# An antibody Fv against an HxlR family transcriptional regulator

Target, from Paenibacillaceae: MKEFDVSCIETISEVLQFLSGKWTFLVITELLKEPQRFNQLRRNLGNVNTKGLTDTLRNLEEHQMIRREVFPTVPVTVEYSITDKGKAFSDIFTEINRWKKEWDLKLVTH

Starting Fv, numbered sequentially along each chain: VH: QVQLQQSGAELMKPGASVKISCKSTGYTINDYIMEWIKQRPGHGLEWIGEIVPGYGIINYNEKFKGKATFTADTSSNTAYMQLSSLTFEDSAVYYCARVPLSGESNAMDYWGQGTSVTVSS VL: DIVMTQSPSSLSASLGGRVTITCKASQDIEKELGWYQHRPGKGPRLLIHYTSELAPGIPSRFSGGGSGRDYSFNISNLEPEDIATYYCLQGVSFFTFGGGTKLEIK

Structure prediction before any mutation:
Amino acid sequence: MKEFDVSCIETISEVLQFLSGKWTFLVITELLKEPQRFNQLRRNLGNVNTKGLTDTLRNLEEHQMIRREVFPTVPVTVEYSITDKGKAFSDIFTEINRWKKEWDLKLVTH
Amino acid sequence: QVQLQQSGAELMKPGASVKISCKSTGYTINDYIMEWIKQRPGHGLEWIGEIVPGYGIINYNEKFKGKATFTADTSSNTAYMQLSSLTFEDSAVYYCARVPLSGESNAMDYWGQGTSVTVSS
Amino acid sequence: DIVMTQSPSSLSASLGGRVTITCKASQDIEKELGWYQHRPGKGPRLLIHYTSELAPGIPSRFSGGGSGRDYSFNISNLEPEDIATYYCLQGVSFFTFGGGTKLEIK
Repeated sequence: MKEFDVSCIETISEVLQFLSGKWTFLVITELLKEPQRFNQLRRNLGNVNTKGLTDTLRNLEEHQMIRREVFPTVPVTVEYSITDKGKAFSDIFTEINRWKKEWDLKLVTH
Repeated sequence: QVQLQQSGAELMKPGASVKISCKSTGYTINDYIMEWIKQRPGHGLEWIGEIVPGYGIINYNEKFKGKATFTADTSSNTAYMQLSSLTFEDSAVYYCARVPLSGESNAMDYWGQGTSVTVSS
Repeated sequence: DIVMTQSPSSLSASLGGRVTITCKASQDIEKELGWYQHRPGKGPRLLIHYTSELAPGIPSRFSGGGSGRDYSFNISNLEPEDIATYYCLQGVSFFTFGGGTKLEIK
């Protein structure tokens, strides 16, 4: 396989762009644990404001990484869950972590 | 272009309930956070809470839980705040203000003109 | 709950002069701080967001700065329309207003 042709570069760049959000990775890791409501996520993420979290959830939903479900309760209940696409993406994070740890060991100065 | 138009002044008796409206034009309330703010005479501004109609999010300042109730009607592009069991401490000017969901930092970029509520016997 | 301590509570300054208002947060607010102007008979107006960024249409004689817990707001070349009460607002954990600063010009 040729390493990085134009099509490959464009594909990877698109993924890196949607991952650039401050809370994106942390929201994915929380929803890998279980489906959550907005205020559950907010508590689990610490100091995240409503705008920041809502923007992150909207971006992840647009990229089909998470699913937003609305239940007809009073008041309305909204729940977020990770999709199969989002679950599969967690393997990429694992590989990033493995690469980082390997190179940190290799670059230990003698 | 963007405007938040609030309902008119209310003169109320203790124990009654009042519903304040905030009608938005120039944008859809589904894509924004609507904040509610209180100002008593001689006091500063105080955050009551927020609603995000497009996401089913409602958060109250703990101080106002049980006092304030937020609703929204997306077909009329209008947010509402109801105040229950009115007391003299509820006499204030009440504001709605919006926060964009995307782009800029967490700031209230447009405000309503205010709704005066006076509670007297 | 994040407490915002705004100082001073009132100011008097001359036309063309300069004033400084400060806000101190009870914890790090990560520069999520805005400054608002409240003129009598009108709704509040956003002046500055994210510590130092001017809102659209706001003149550069308004400025802000700070980080962590300590934030400041300046008005230079004071004009008569600057008579107002000014508020800081943290937006990192819900919202908390400072106590306000009433500015008089004379």

All structures and binding outcomes here come from a structure prediction model, and none has been tested in an assay.

## CDR-H3 and the light-chain loops

Round 1 combines heavy-chain P100G with light-chain E30Y and F94Y. The starting design, which is the first reference, has no reliable placement on the target, so the old residues have no known partners. The variant ranks worse. Its placement is also uncertain, leaving no contacts to explain the result.

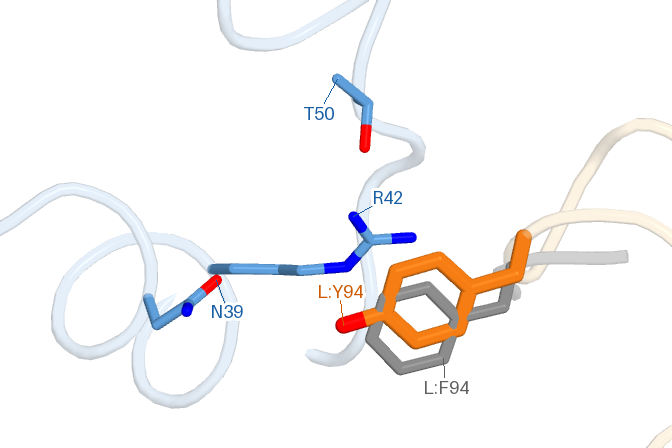
Light-chain F94Y near target N39, R42 and T50, with the old side chain in gray, the new one in orange and target residues in blue. In every panel, a dashed line is a polar contact in that particular model; only those that persist from model to model count as bonds in the text.

## CDR-H2 and the surrounding loops

Round 2 makes heavy-chain G56L in CDR-H2, at a glycine with no assignable contacts. Predicted affinity increases greatly, and this becomes the reference. The Fv now has a defined pose, with L56 against target V78. Leucine probably supplies a hydrophobic anchor on this strand, which glycine has no side chain to reach.

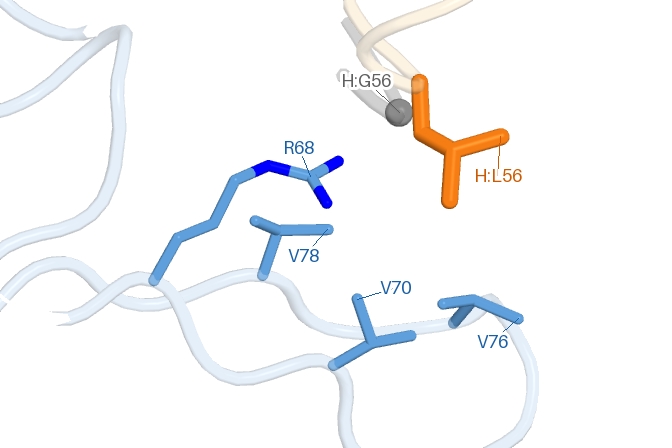
Heavy-chain G56L with target R68, V70, V76 and V78.

Round 3 pairs heavy-chain N59D with light-chain G91Y. N59 hydrogen-bonds to target N39 and T50, and the G91 backbone to target N49. The pair comes out behind in the prediction. D59 forms salt bridges with target R42 and R43 but gives up the asparagine's hydrogen bonds, while Y91 only grazes N49. The heavy-chain P100 backbone also loses its bond to target K51. The new charge pairs apparently fail to repay these losses.

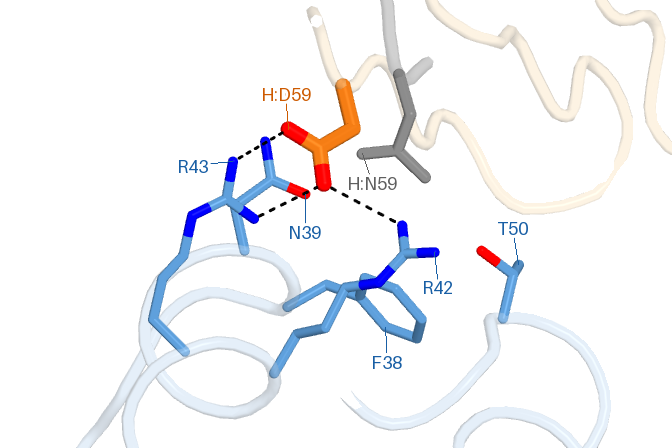
Heavy-chain N59D with target F38, N39, R42, R43 and T50.

Round 4 changes the heavy chain with E50D, V52T and G103M. E50 packs against target T50 and hydrogen-bonds to it, V52 brushes the same threonine, and the G103 backbone bonds to target K51. The variant ranks far worse, and the model can no longer place it with confidence. The shorter aspartate may fall short of T50, or methionine may crowd CDR-H3, but the effects cannot be separated.

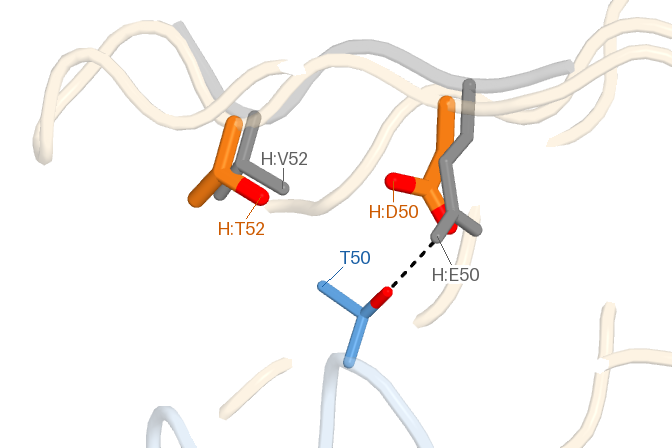
Heavy-chain E50D and V52T beside target T50.

Round 5 tries heavy-chain G103D, at the glycine bonded to target K51, with light-chain F94V, whose ring rests on target R42. Predicted affinity is about unchanged, and the reference stays. The Fv docks differently, with D103 only skimming target F38 and N39, and V94 skimming target V74 and P75. The aspartate makes no salt bridge to K51.

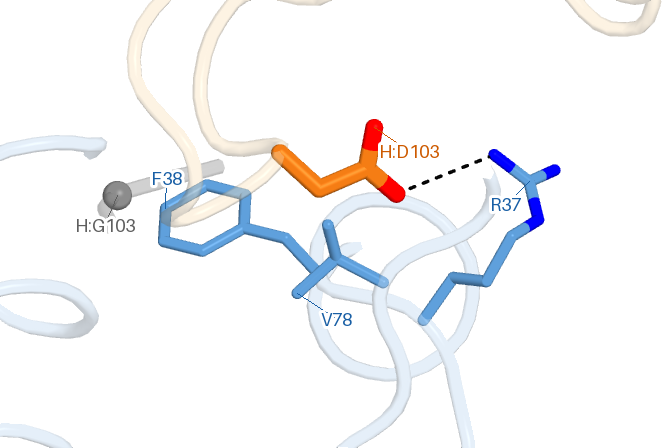
Heavy-chain G103D with target R37, F38 and V78, the old binder laid onto the new pose.

Round 6 brings in heavy-chain I33F, I57R and S102Y. I33 lies against target T50 and K51, I57 against target F38, and the S102 backbone bonds to K51. This design is expected to be a much weaker binder. No reliable pose remains. Enlarging these residues together may overfill the interface, and arginine is a less natural partner than isoleucine for a phenyl ring.

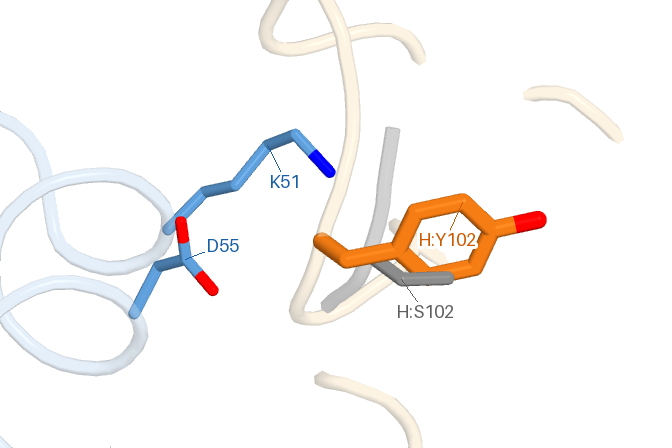
Heavy-chain S102Y near target K51 and D55, the variant laid onto the earlier design's pose.

Round 7 tests heavy-chain I57W alone, again replacing the isoleucine on target F38. It ranks worse. The pose changes, and W57 settles against target V70, F71, P72 and V76. The indole finds a hydrophobic surface, but may be too large for the original place beside F38.

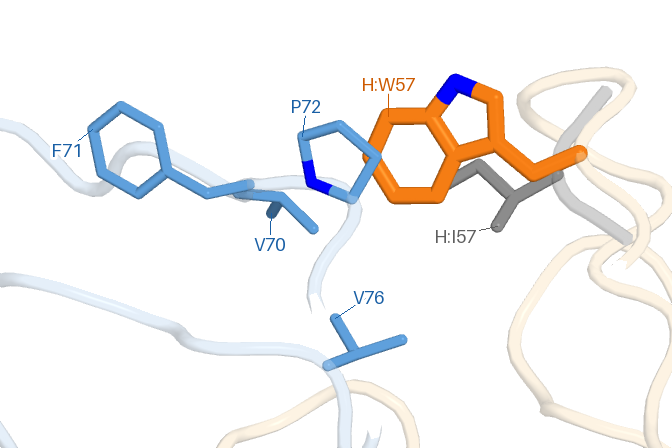
Heavy-chain I57W with target V70, F71, P72 and V76, the old binder laid onto the new pose.

Round 8 joins heavy-chain I58D to light-chain V92L and F94V. I58 is in slight contact with target N39, V92 lightly touches target N47, V48 and N49, and F94 rests on target R42. The variant comes out ahead in the prediction, and all three mutations enter the reference. The D58 backbone bonds to N39, and the L92 backbone bonds to N49, including its main chain. V94 largely withdraws from R42, while heavy-chain N59 trades its bonds to target N39 and T50 for one to R42. Better backbone alignment may explain the gain, though no single mutation can take the credit.

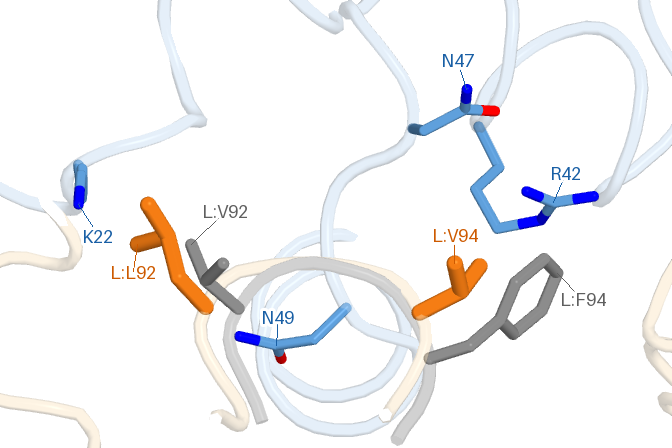
Light-chain V92L and F94V with target K22, R42, N47 and N49.

Round 9 makes heavy-chain Y55V. The tyrosine lies against target T54 and R58, and its backbone bonds to target R68. Predicted affinity decreases. The Fv adopts another pose, with V55 on target V70. Valine is probably too short to cover the helix surface that the ring reaches.

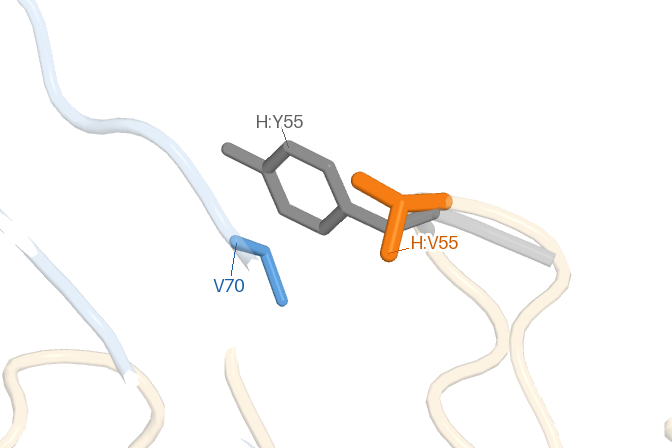
Heavy-chain Y55V with target V70, the old binder laid onto the new pose.

## The loops facing target K51, T54 and N47

Round 10 introduces heavy-chain P100Y and S105Y into CDR-H3. The P100 backbone bonds to target K51, which S105 only brushes. The design is expected to be a weaker binder. In a different pose, Y100 packs against target T54 and R58 and hydrogen-bonds to R58, while Y105 rests on target V76 and bonds to the backbone from V76 to V78. Neither engages K51, suggesting that these new contacts are worth less than the loop's original hold on the lysine.

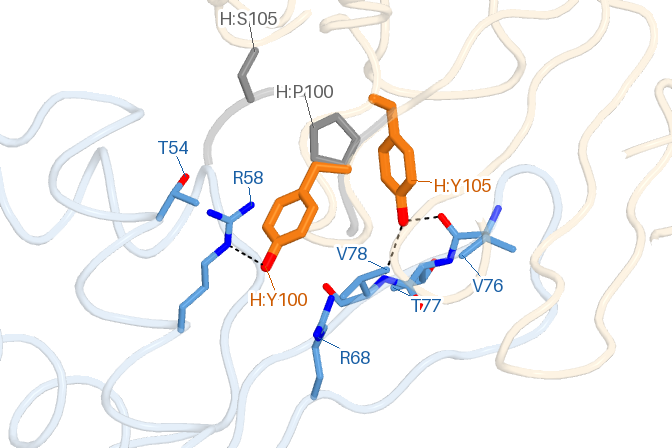
Heavy-chain P100Y and S105Y with target T54, R58, R68, V76, T77 and V78, the old binder laid onto the new pose.

Round 11 makes heavy-chain L101W, where leucine packs against target T54 and bonds through its backbone to target K51. The mutant ranks worse. W101 covers T54 and reaches target R58, but the K51 bond disappears, as does the main-chain pairing of light-chain L92 with target N49. The larger ring seems to gain packing by displacing hydrogen bonds.

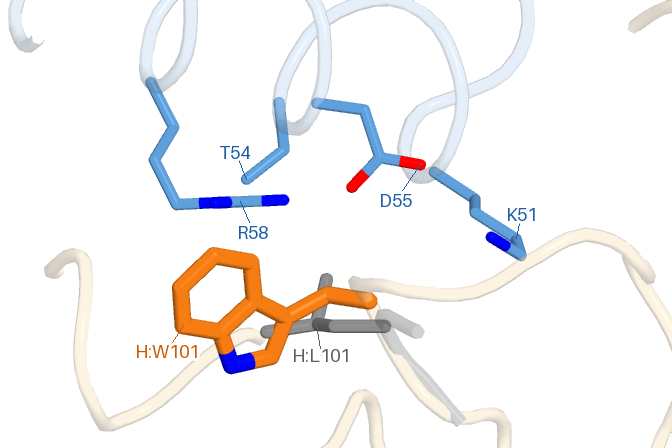
Heavy-chain L101W with target K51, T54, D55 and R58.

Round 12 removes a hydroxyl with heavy-chain Y55F, at the ring lying on target T54 and R58. It comes out behind in the prediction. F55 keeps that packing and the backbone bond to target R68, yet the pose shifts and heavy-chain G103 loses its bond to target K51. The hydroxyl may help position the Fv, although its own contacts do not show how.

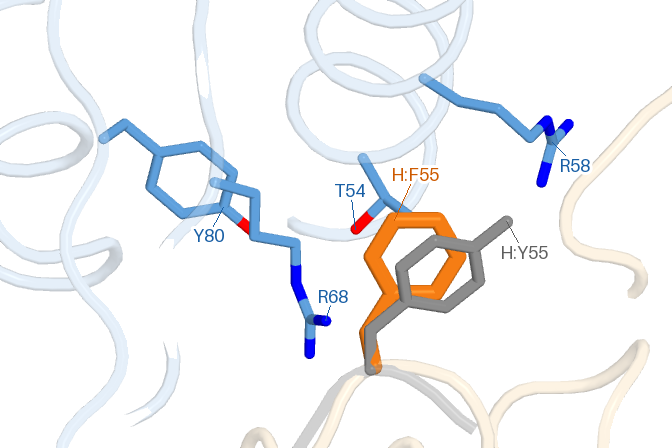
Heavy-chain Y55F with target T54, R58, R68 and Y80.

Round 13 combines heavy-chain V99E with light-chain S93A. V99 sits at the edge of target K51, and S93 hydrogen-bonds to the backbone of target N47. Predicted affinity decreases sharply. Alanine lacks the hydroxyl for that bond, and E99 forms no salt bridge. In the heavy chain, P100, L101 and N106 lose contacts with K51, although the S105 backbone gains a bond to it. Both the missing hydroxyl and the disturbed CDR-H3 could contribute.

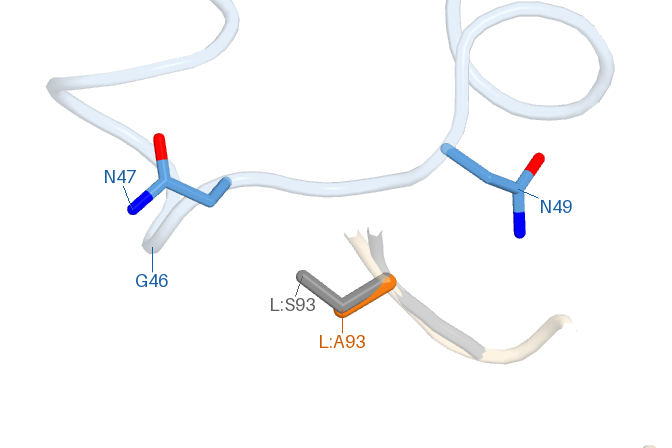
Light-chain S93A with target G46, N47 and N49.

## The strand contact and the interface margins

Round 14 makes heavy-chain L56A, trimming the side chain that rests on target V78. It ranks worse. A56 only grazes target R68 and V78. Together with the glycine comparison, this suggests that the position needs enough hydrophobic length to reach the strand.

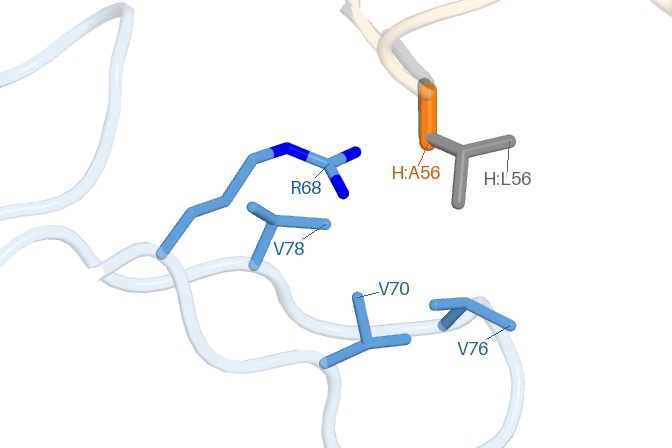
Heavy-chain L56A with target R68, V70, V76 and V78.

Round 15 applies heavy-chain I33M, D58S and G103Y. I33 packs against target T50 and K51, while the D58 and G103 backbones bond to target N39 and K51 respectively. The variant comes out far behind in the prediction. The Fv docks differently, with M33 on target V76, Y103 on target F38 and T50, and S58 without a lasting partner. Every replacement of G103 has lost its K51 bond, hinting that the loop needs glycine's small size or flexibility, though none was tested alone.

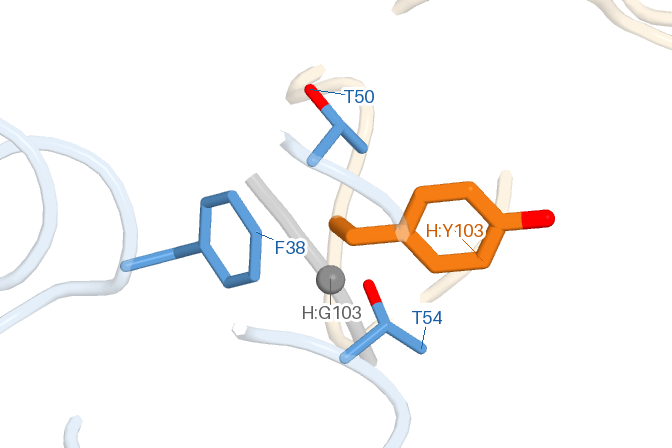
Heavy-chain G103Y with target F38, T50 and T54, the old binder laid onto the new pose.

Round 16 makes heavy-chain S105T at the serine brushing target K51. It ranks about the same, so the reference keeps serine. T105 is just as marginal a contact, and the added methyl appears to have little to pack against.

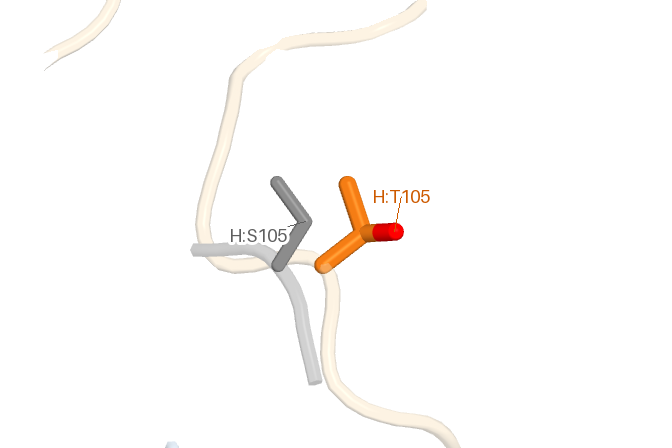
Heavy-chain S105T, with no target residue close enough to be drawn.

Round 17 pairs heavy-chain Y32D with light-chain L92Y. Y32 has no persistent target contact, and the L92 backbone bonds to target N49, including its main chain. This design is expected to be a stronger binder, and both mutations are kept. D32 also stays off the target, while Y92 retains a backbone bond to N49 but loses the main-chain pairing. Elsewhere in the heavy chain, L101 now packs against target K51 and the S105 backbone bonds to it. The benefit may be an indirect tightening of CDR-H3, caused by either mutation or both.

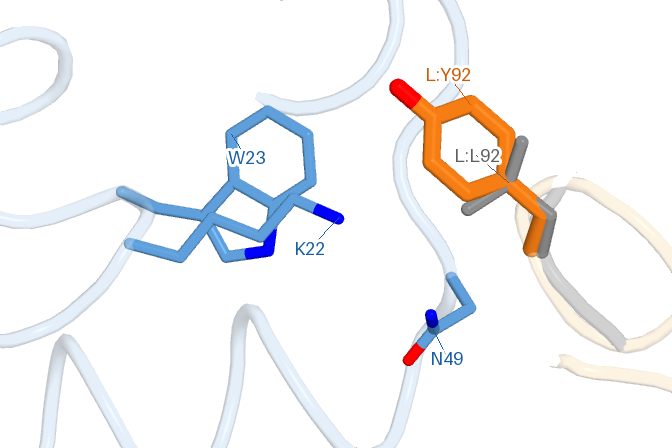
Light-chain L92Y with target K22, W23 and N49.

## What the target wants from a binder

The best design comes from round 17 and ranks far better than the start, with a confidently predicted interface. It carries heavy-chain Y32D, G56L and I58D, and light-chain V92Y and F94V.

Its sequence: VH: QVQLQQSGAELMKPGASVKISCKSTGYTINDDIMEWIKQRPGHGLEWIGEIVPGYLIDNYNEKFKGKATFTADTSSNTAYMQLSSLTFEDSAVYYCARVPLSGESNAMDYWGQGTSVTVSS VL: DIVMTQSPSSLSASLGGRVTITCKASQDIEKELGWYQHRPGKGPRLLIHYTSELAPGIPSRFSGGGSGRDYSFNISNLEPEDIATYYCLQGYSVFTFGGGTKLEIK

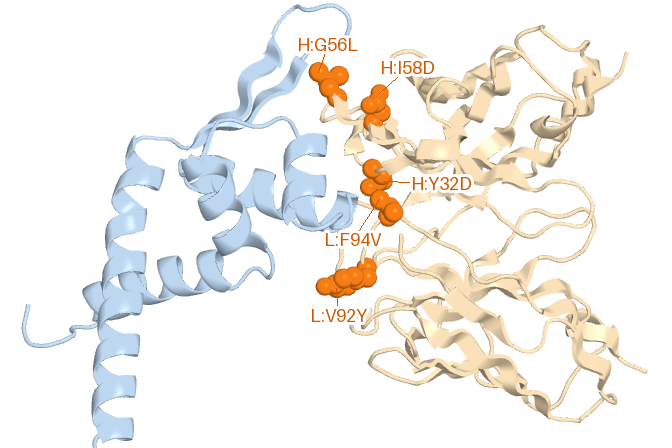
The final complex, with the target in pale blue, the binder in pale orange and the side chains that differ from the start as orange spheres.

The predictions favor a CDR-H3 that surrounds target K51 with backbone hydrogen bonds, here from heavy-chain P100, L101, S102, G103 and S105. Loop shape appears to matter most, so proline at 100, leucine at 101 and glycine at 103 are worth keeping, while 105 accepts serine or threonine.

Around this center, they favor moderately sized hydrophobic residues on the heavy chain. L56 on target V78 has the clearest support, joined by I57 on target F38 and I33 on target T50 and K51. At heavy-chain 55, tyrosine against target T54 does better than valine or phenylalanine.

Polar contacts complete the modelled interface. Heavy-chain E50 bonds to target T50, and the heavy-chain D58 backbone to target N39. In the light chain, the G91 and Y92 backbones hold target N49, the S93 hydroxyl reaches the target N47 backbone, and E30 forms a salt bridge with target K22. These are sensible to preserve, although none was changed in isolation.

The predictions argue against tryptophan at heavy-chain 57 or 101, against shortening heavy-chain L56, and against added bulk that pulls CDR-H3 off target K51. Acidic residues at heavy-chain 59, 99 and 103, each tried alongside another mutation, bring no predicted gain despite the basic target residues nearby.